Client: What is the target, and where does the binder sit?

Consultant: It is 2-amino-4-hydroxy-6-hydroxymethyldihydropteridine pyrophosphokinase from Minwuia, a folate-pathway enzyme. The site combines several loops with helical stretches near either end of the chain.

Client: The target sequence is: MIIIGLGANLPHPEHGAPARTLEAALDELALRGVGHSARSRWFASPPWPASLSGQPWYVNGAAALETALGPDELLRTLHEVEWAFGRVRTERWAPRRIDLDLIAFHGVSARACGEHGIAALPHPRMSERAFVLLPLKDIAPDWRHPVSGRHIDEMIAAADRCGVEPLEARVEKHLASGAAGS

The starting design, a 91-residue minibinder, is: MDFDELFRKLAKLFPPSDIEFLLEALFFIDMLEAVKKNGGDDDSYDPGNVTKKDVMEYANLMKKYAKKKGKDAEAFSKLLEKSMEEFFKDR

Here is the predicted structure of the unmutated complex.
Amino acid sequence: MIIIGLGANLPHPEHGAPARTLEAALDELALRGVGHSARSRWFASPPWPASLSGQPWYVNGAAALETALGPDELLRTLHEVEWAFGRVRTERWAPRRIDLDLIAFHGVSARACGEHGIAALPHPRMSERAFVLLPLKDIAPDWRHPVSGRHIDEMIAAADRCGVEPLEARVEKHLASGAAGS
Amino acid sequence: MDFDELFRKLAKLFPPSDIEFLLEALFFIDMLEAVKKNGGDDDSYDPGNVTKKDVMEYANLMKKYAKKKGKDAEAFSKLLEKSMEEFFKDR
């Protein structure tokens, strides 16, 4: 199973809000021969680290990809799509971009390589984050970390959830806040 | 400015089943909150900060989307513009 994480927190001038921008990025991947068989719900997560207070909340998700590409060519394609979506708006702006991260590639790990040339997948600290694990649970509910063997439920139970929740749950909270009764 | 009240006003202009549009309205509120938190300091070189221009560009996209939906599009556009004028009047 090939799995990517998706993230964005800024508007795109053509696609709009982060969730729609990430959906457009998946469409762009498909045009480049990288389809997907599953996509998680979109999740809201606070900017991390918390010191980045001038940023909007992130939208995060995960997708199970369908592609014949090897890991190097896939990484190149992900970077190309990130670049295509990271456009400079004014001379004062840094390029905006989405994050497309390779989380898993058919259970490949540093142990399966047996050598020093390939970094472990997934990165251990990345796989401890709720904004990675909660979307991953949607598409791979029995996933096990290829190095540690830990089940995703154990990993979620140990993770700091720190405000990560489905986007629709955030909408419901805002509709309810200040409403009668709660 | 009461962002929760603004969100509820925006949300009432669309069917409650239009989750996609409710998410767009929530993101608009998130951007206003982010601008408030950075204190209007656009001299920051942090590429992740949202600016007044970002809010204005996104509001224009929302207005175009509302026009395609048809119902209450003019009321929605007026509410967005009034909210932005109120929020940015001292900037």

Consultant: All structures and binding outcomes here are computed, not measured. Each mutant is compared with the working design, the best one so far.

Client: Binder R8, in helix 1, rests against target G178. Is there any binding benefit from R8H?

Consultant: No predicted benefit, no harm. Histidine touches target L175 and G178 and hydrogen-bonds to their backbone and that of H174, but these additions seem to count for little. R8 stays.

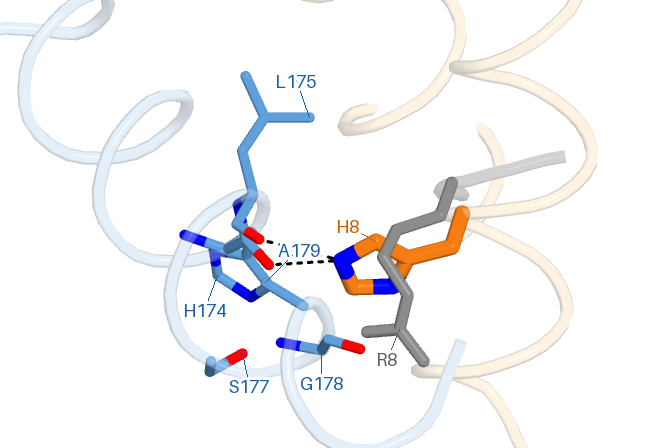
R8H beside target H174, L175 and G178, with the old side chain gray, the new one orange and target residues blue. Dashes in these pictures mark polar contacts in a single prediction; the description keeps to bonds found in a majority of the models.

Client: Binder F27, in helix 2, contacts target N9, L10, P11, A17, P18 and P56. How does F27L affect complex formation?

Consultant: It is predicted to be strongly disfavoured. Leucine reaches only A17 and P18, and binder A34 loses target Q55 and P56. The broad ring probably bridges proline-rich surfaces that leucine cannot span. F27 stays.

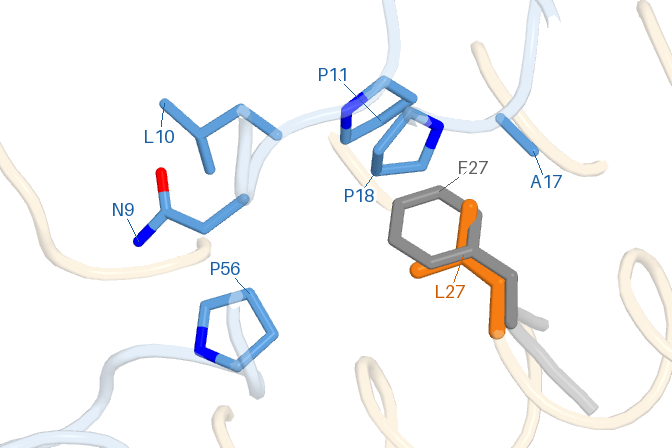
F27L among target N9, L10, P11, A17, P18 and P56.

Client: Binder L61, in helix 3, only grazes target H12, P13 and G16. What does L61Y do to affinity?

Consultant: It raises predicted affinity. Tyrosine lies along target E14, H15 and G16, hydrogen-bonding to the H15 backbone and to R20. Target A17 gains binder E24 as a neighbour and loses binder Y58. The ring likely covers loop surface that leucine leaves open. L61Y enters the working design.

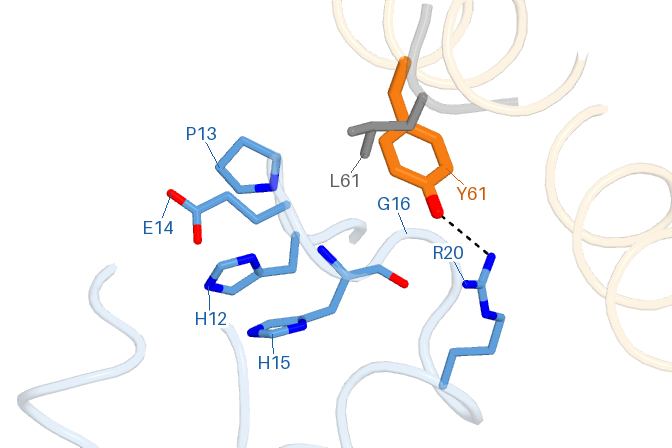
L61Y with target H12 through G16 and R20.

Client: Binder L22, in helix 2, sits against target V171 and L175. Is L22F likely to gain or lose affinity?

Consultant: It is predicted to lose affinity. Phenylalanine keeps the same partners, but binder E24 loses its packing with target A17, and binder F27 with target P56. The extra bulk may shift how helix 2 seats. L22 stays.

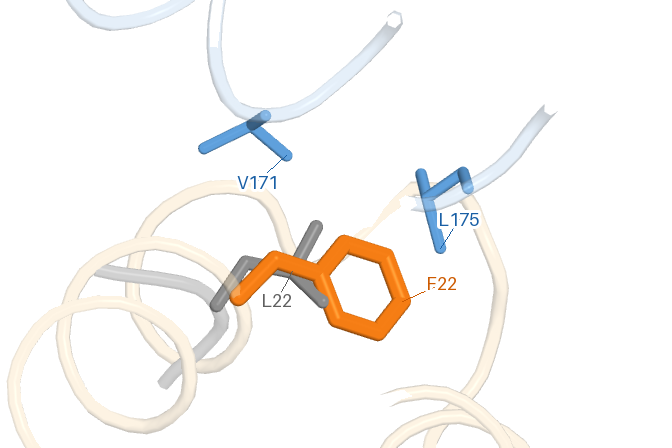
L22F beside target V171 and L175.

Client: Does replacing binder R8, by target G178, with isoleucine bring any benefit?

Consultant: R8I is predicted to neither help nor hurt. Isoleucine touches target L175 as well as G178. Neither the arginine's charge nor added hydrophobic contact appears to matter much, and the working design is unchanged.

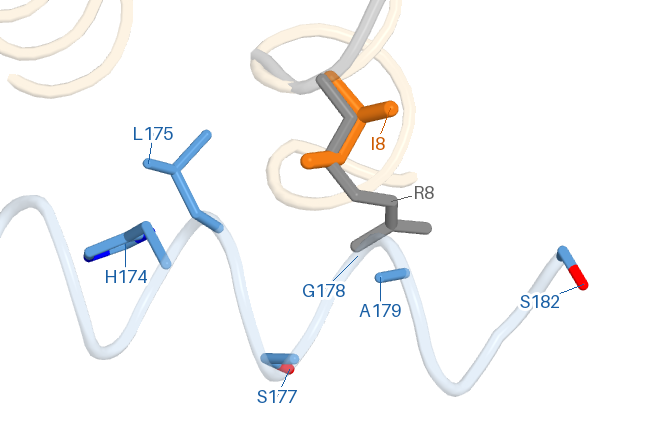
R8I near target H174, L175 and G178.

Client: Binder D30, in helix 2, forms a salt bridge with target R170. What is the outlook for the complex with D30H?

Consultant: Its formation is predicted to be heavily disfavoured. Histidine instead contacts target P56 and W57, hydrogen-bonding to the latter's side chain and backbone. A mostly neutral ring apparently cannot replace a carboxylate paired with arginine, even with new bonds. D30 stays.

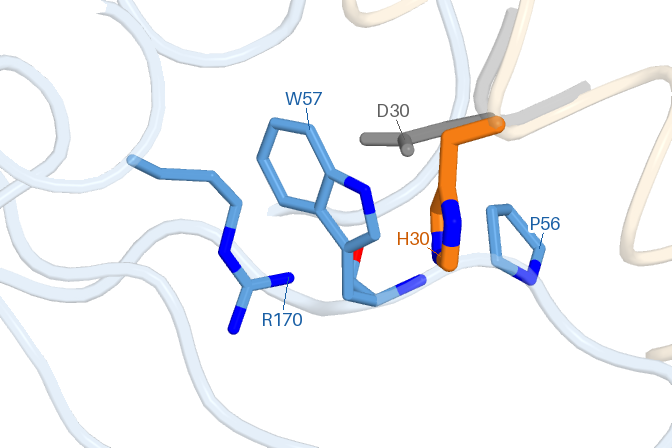
D30H with target P56, W57 and R170.

Client: Binder Y61 lines target E14 to G16 and bonds to H15 and R20. What does Y61K do to affinity?

Consultant: It lowers it in the prediction. Lysine moves to target P13, touching it and bonding to its backbone. Among other rearrangements, binder E24 loses its contact and hydrogen bond with target A17. Like leucine, lysine lacks a flat ring, which may be what this loop suits. Y61 stays.

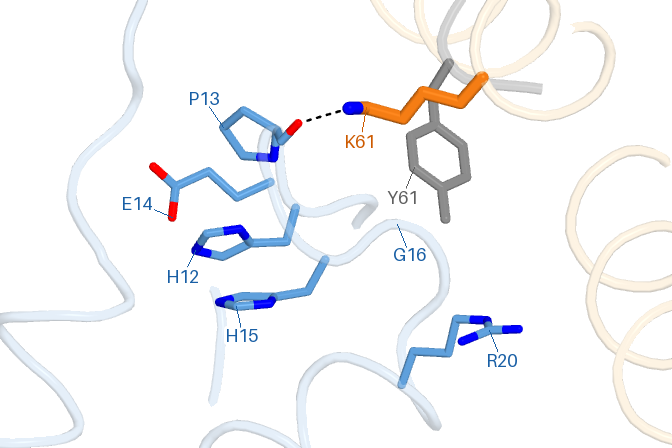
Y61K alongside target H12 through G16 and R20.

Client: Binder A34, in helix 2, nestles against target Q55 and P56. Would A34S gain or lose affinity?

Consultant: A loss is expected. Serine keeps P56 and bonds to the target G54 backbone, but Q55 contact goes, and binder F27 parts from P56. New contacts from binder K37 to target G54 and binder Y65 to target R20 do not compensate. Even a hydroxyl may disturb this close fit, so A34 stays.

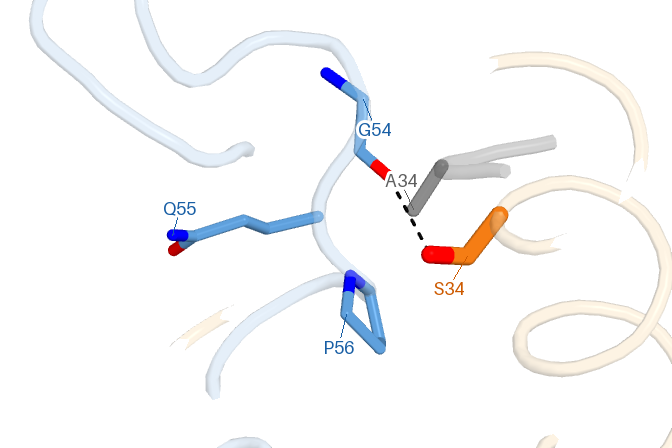
A34S beside target G54, Q55 and P56.

Client: Binder E81, in helix 4, has no lasting contact with the target. Any binding benefit from E81D?

Consultant: None; it is a predicted liability. Aspartate makes no stable contact either, so the interface does not explain this. Its lower helix propensity could unsettle the binder, but that is conjecture. E81 stays.

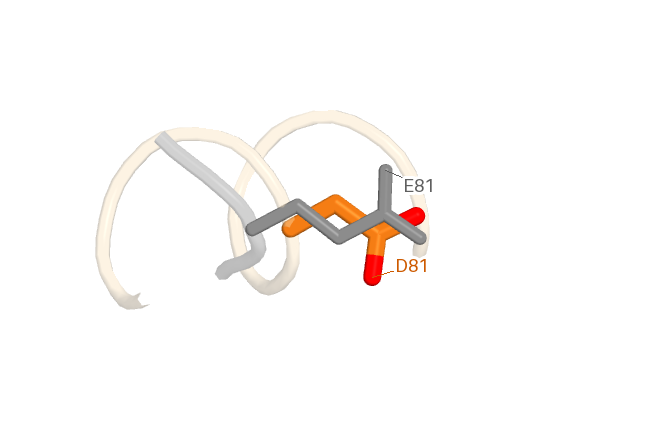
E81D, with no target residue close enough to be drawn.

Client: How does complex formation respond if binder R8, next to target G178, becomes glutamine?

Consultant: R8Q is predicted to leave it essentially unaffected. Glutamine retains G178 and bonds to the target H174 backbone. A hydrogen bond at the interface's edge probably just replaces one with water. The swap is not kept.

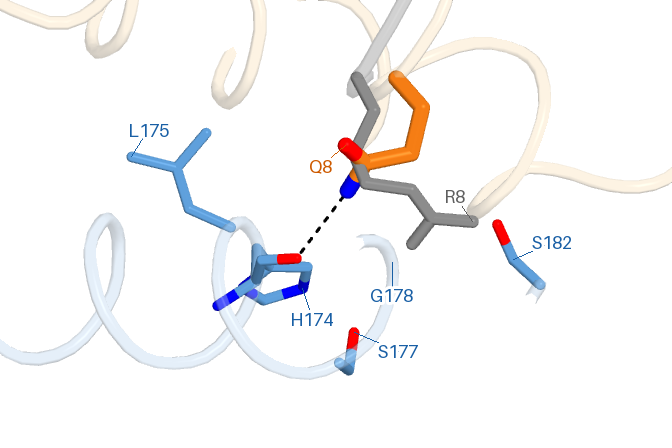
R8Q near target H174, L175 and G178.

Client: And what does R8S do to affinity, shortening that same binder side chain at target G178?

Consultant: Nothing meaningful; predicted affinity holds steady. Serine scarcely brushes G178, which suggests that the contact contributes little. R8 remains.

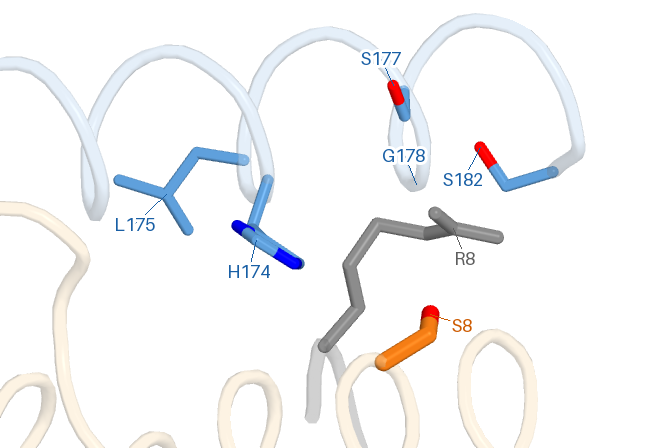
R8S near target H174, L175 and G178.

Client: Returning to binder A34, against target Q55 and P56, is A34Y likely to gain or lose?

Consultant: It is predicted to lose a great deal of affinity. Tyrosine touches target G54, Q55 and P56, and binder Y65 bonds to target R20. However, binder F27 loses target P56, and binder Y61 its bond to target H15. Together with serine, this suggests little room beyond a methyl group. A34 stays.

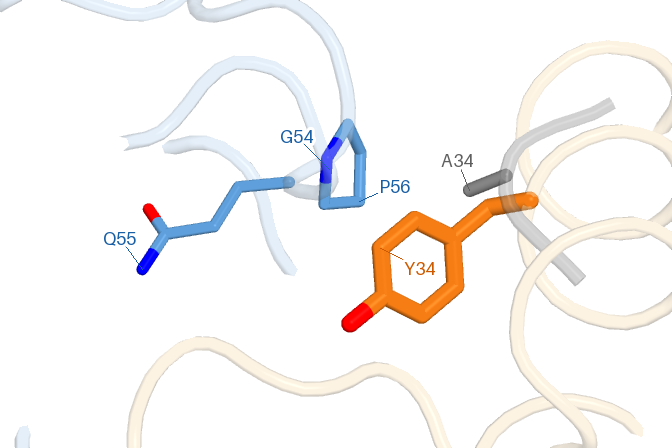
A34Y against target G54, Q55 and P56.

Client: Binder D54, in helix 3, makes a salt bridge with target R89 in the working design. Is there any benefit from D54Y?

Consultant: No, it is predicted to hurt binding. Tyrosine lies against target R89 and R96, but the salt bridge is gone. These arginines seem better served by a negative charge than by a ring. D54 stays.

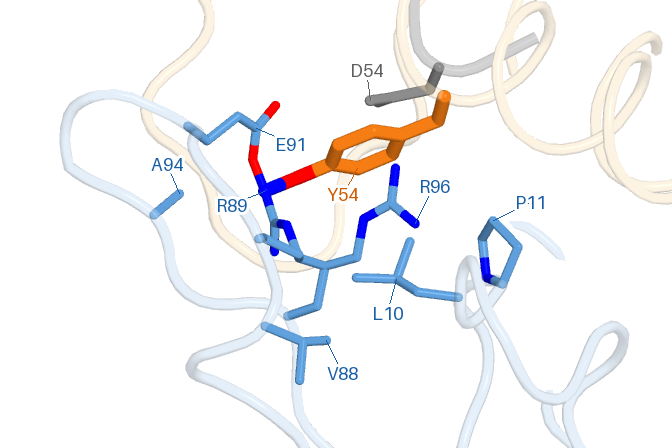
D54Y with target residues including P11, R89 and R96.

Client: Binder F7, in helix 1, leans on target H174 and L175. What is the effect of F7V on complex formation?

Consultant: The complex is predicted to be much less favoured. Valine touches the same residues, and binder Y58 regains target A17, so contact partners alone do not explain it. Valine probably covers less surface and may support the binder's helix less well. F7 stays.

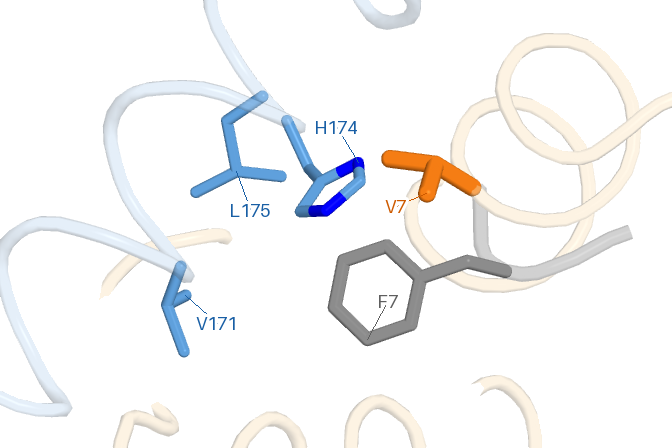
F7V beside target V171, H174 and L175.

Client: Binder Y58, in helix 3, contacts target P11 and G16. What does Y58L do to affinity?

Consultant: Predicted affinity rises. Leucine keeps both partners, while binder D54 reaches target P11, and binder E57 gains contact with target P13 and a salt bridge to R97. The smaller side chain may let helix 3 settle closer. Y58L joins the working design.

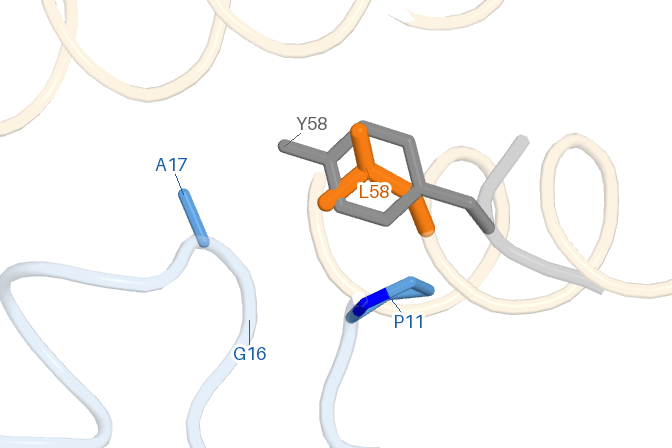
Y58L beside target P11, G16 and A17.

Client: Which design is best overall?

Consultant: The one carrying L61Y and Y58L. It is predicted to bind far better than the start, with a confidently modelled interface. Its sequence is: MDFDELFRKLAKLFPPSDIEFLLEALFFIDMLEAVKKNGGDDDSYDPGNVTKKDVMELANYMKKYAKKKGKDAEAFSKLLEKSMEEFFKDR

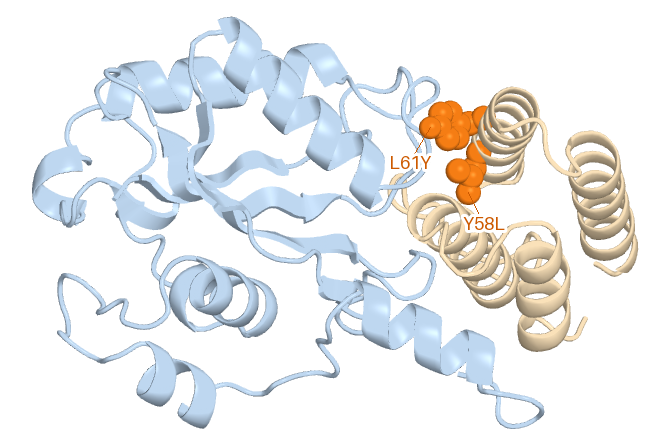
The final complex, with the target pale blue, the binder pale orange and side chains that differ from the start as orange spheres.

Client: So what does this target want from a binder?

Consultant: The predictions favor phenylalanine at binder position 27, spanning target N9 to P11, A17, P18 and P56, and at position 7, against target H174 and L175. They also favor aspartate at 30, facing target R170, and at 54, facing target R89. Along the target's P11 to G16 loop, they prefer tyrosine at binder 61 and, with it in place, leucine at 58.

Fit seems to matter more than added contacts. The predictions favor alanine at binder 34, by target P56, and leucine at 22, by target V171; larger replacements at either fare worse. They also argue against shrinking F7 or F27, removing either aspartate's charge, or shortening binder E81, although it lies off the interface. Binder position 8 tolerates every replacement tried and gains from none.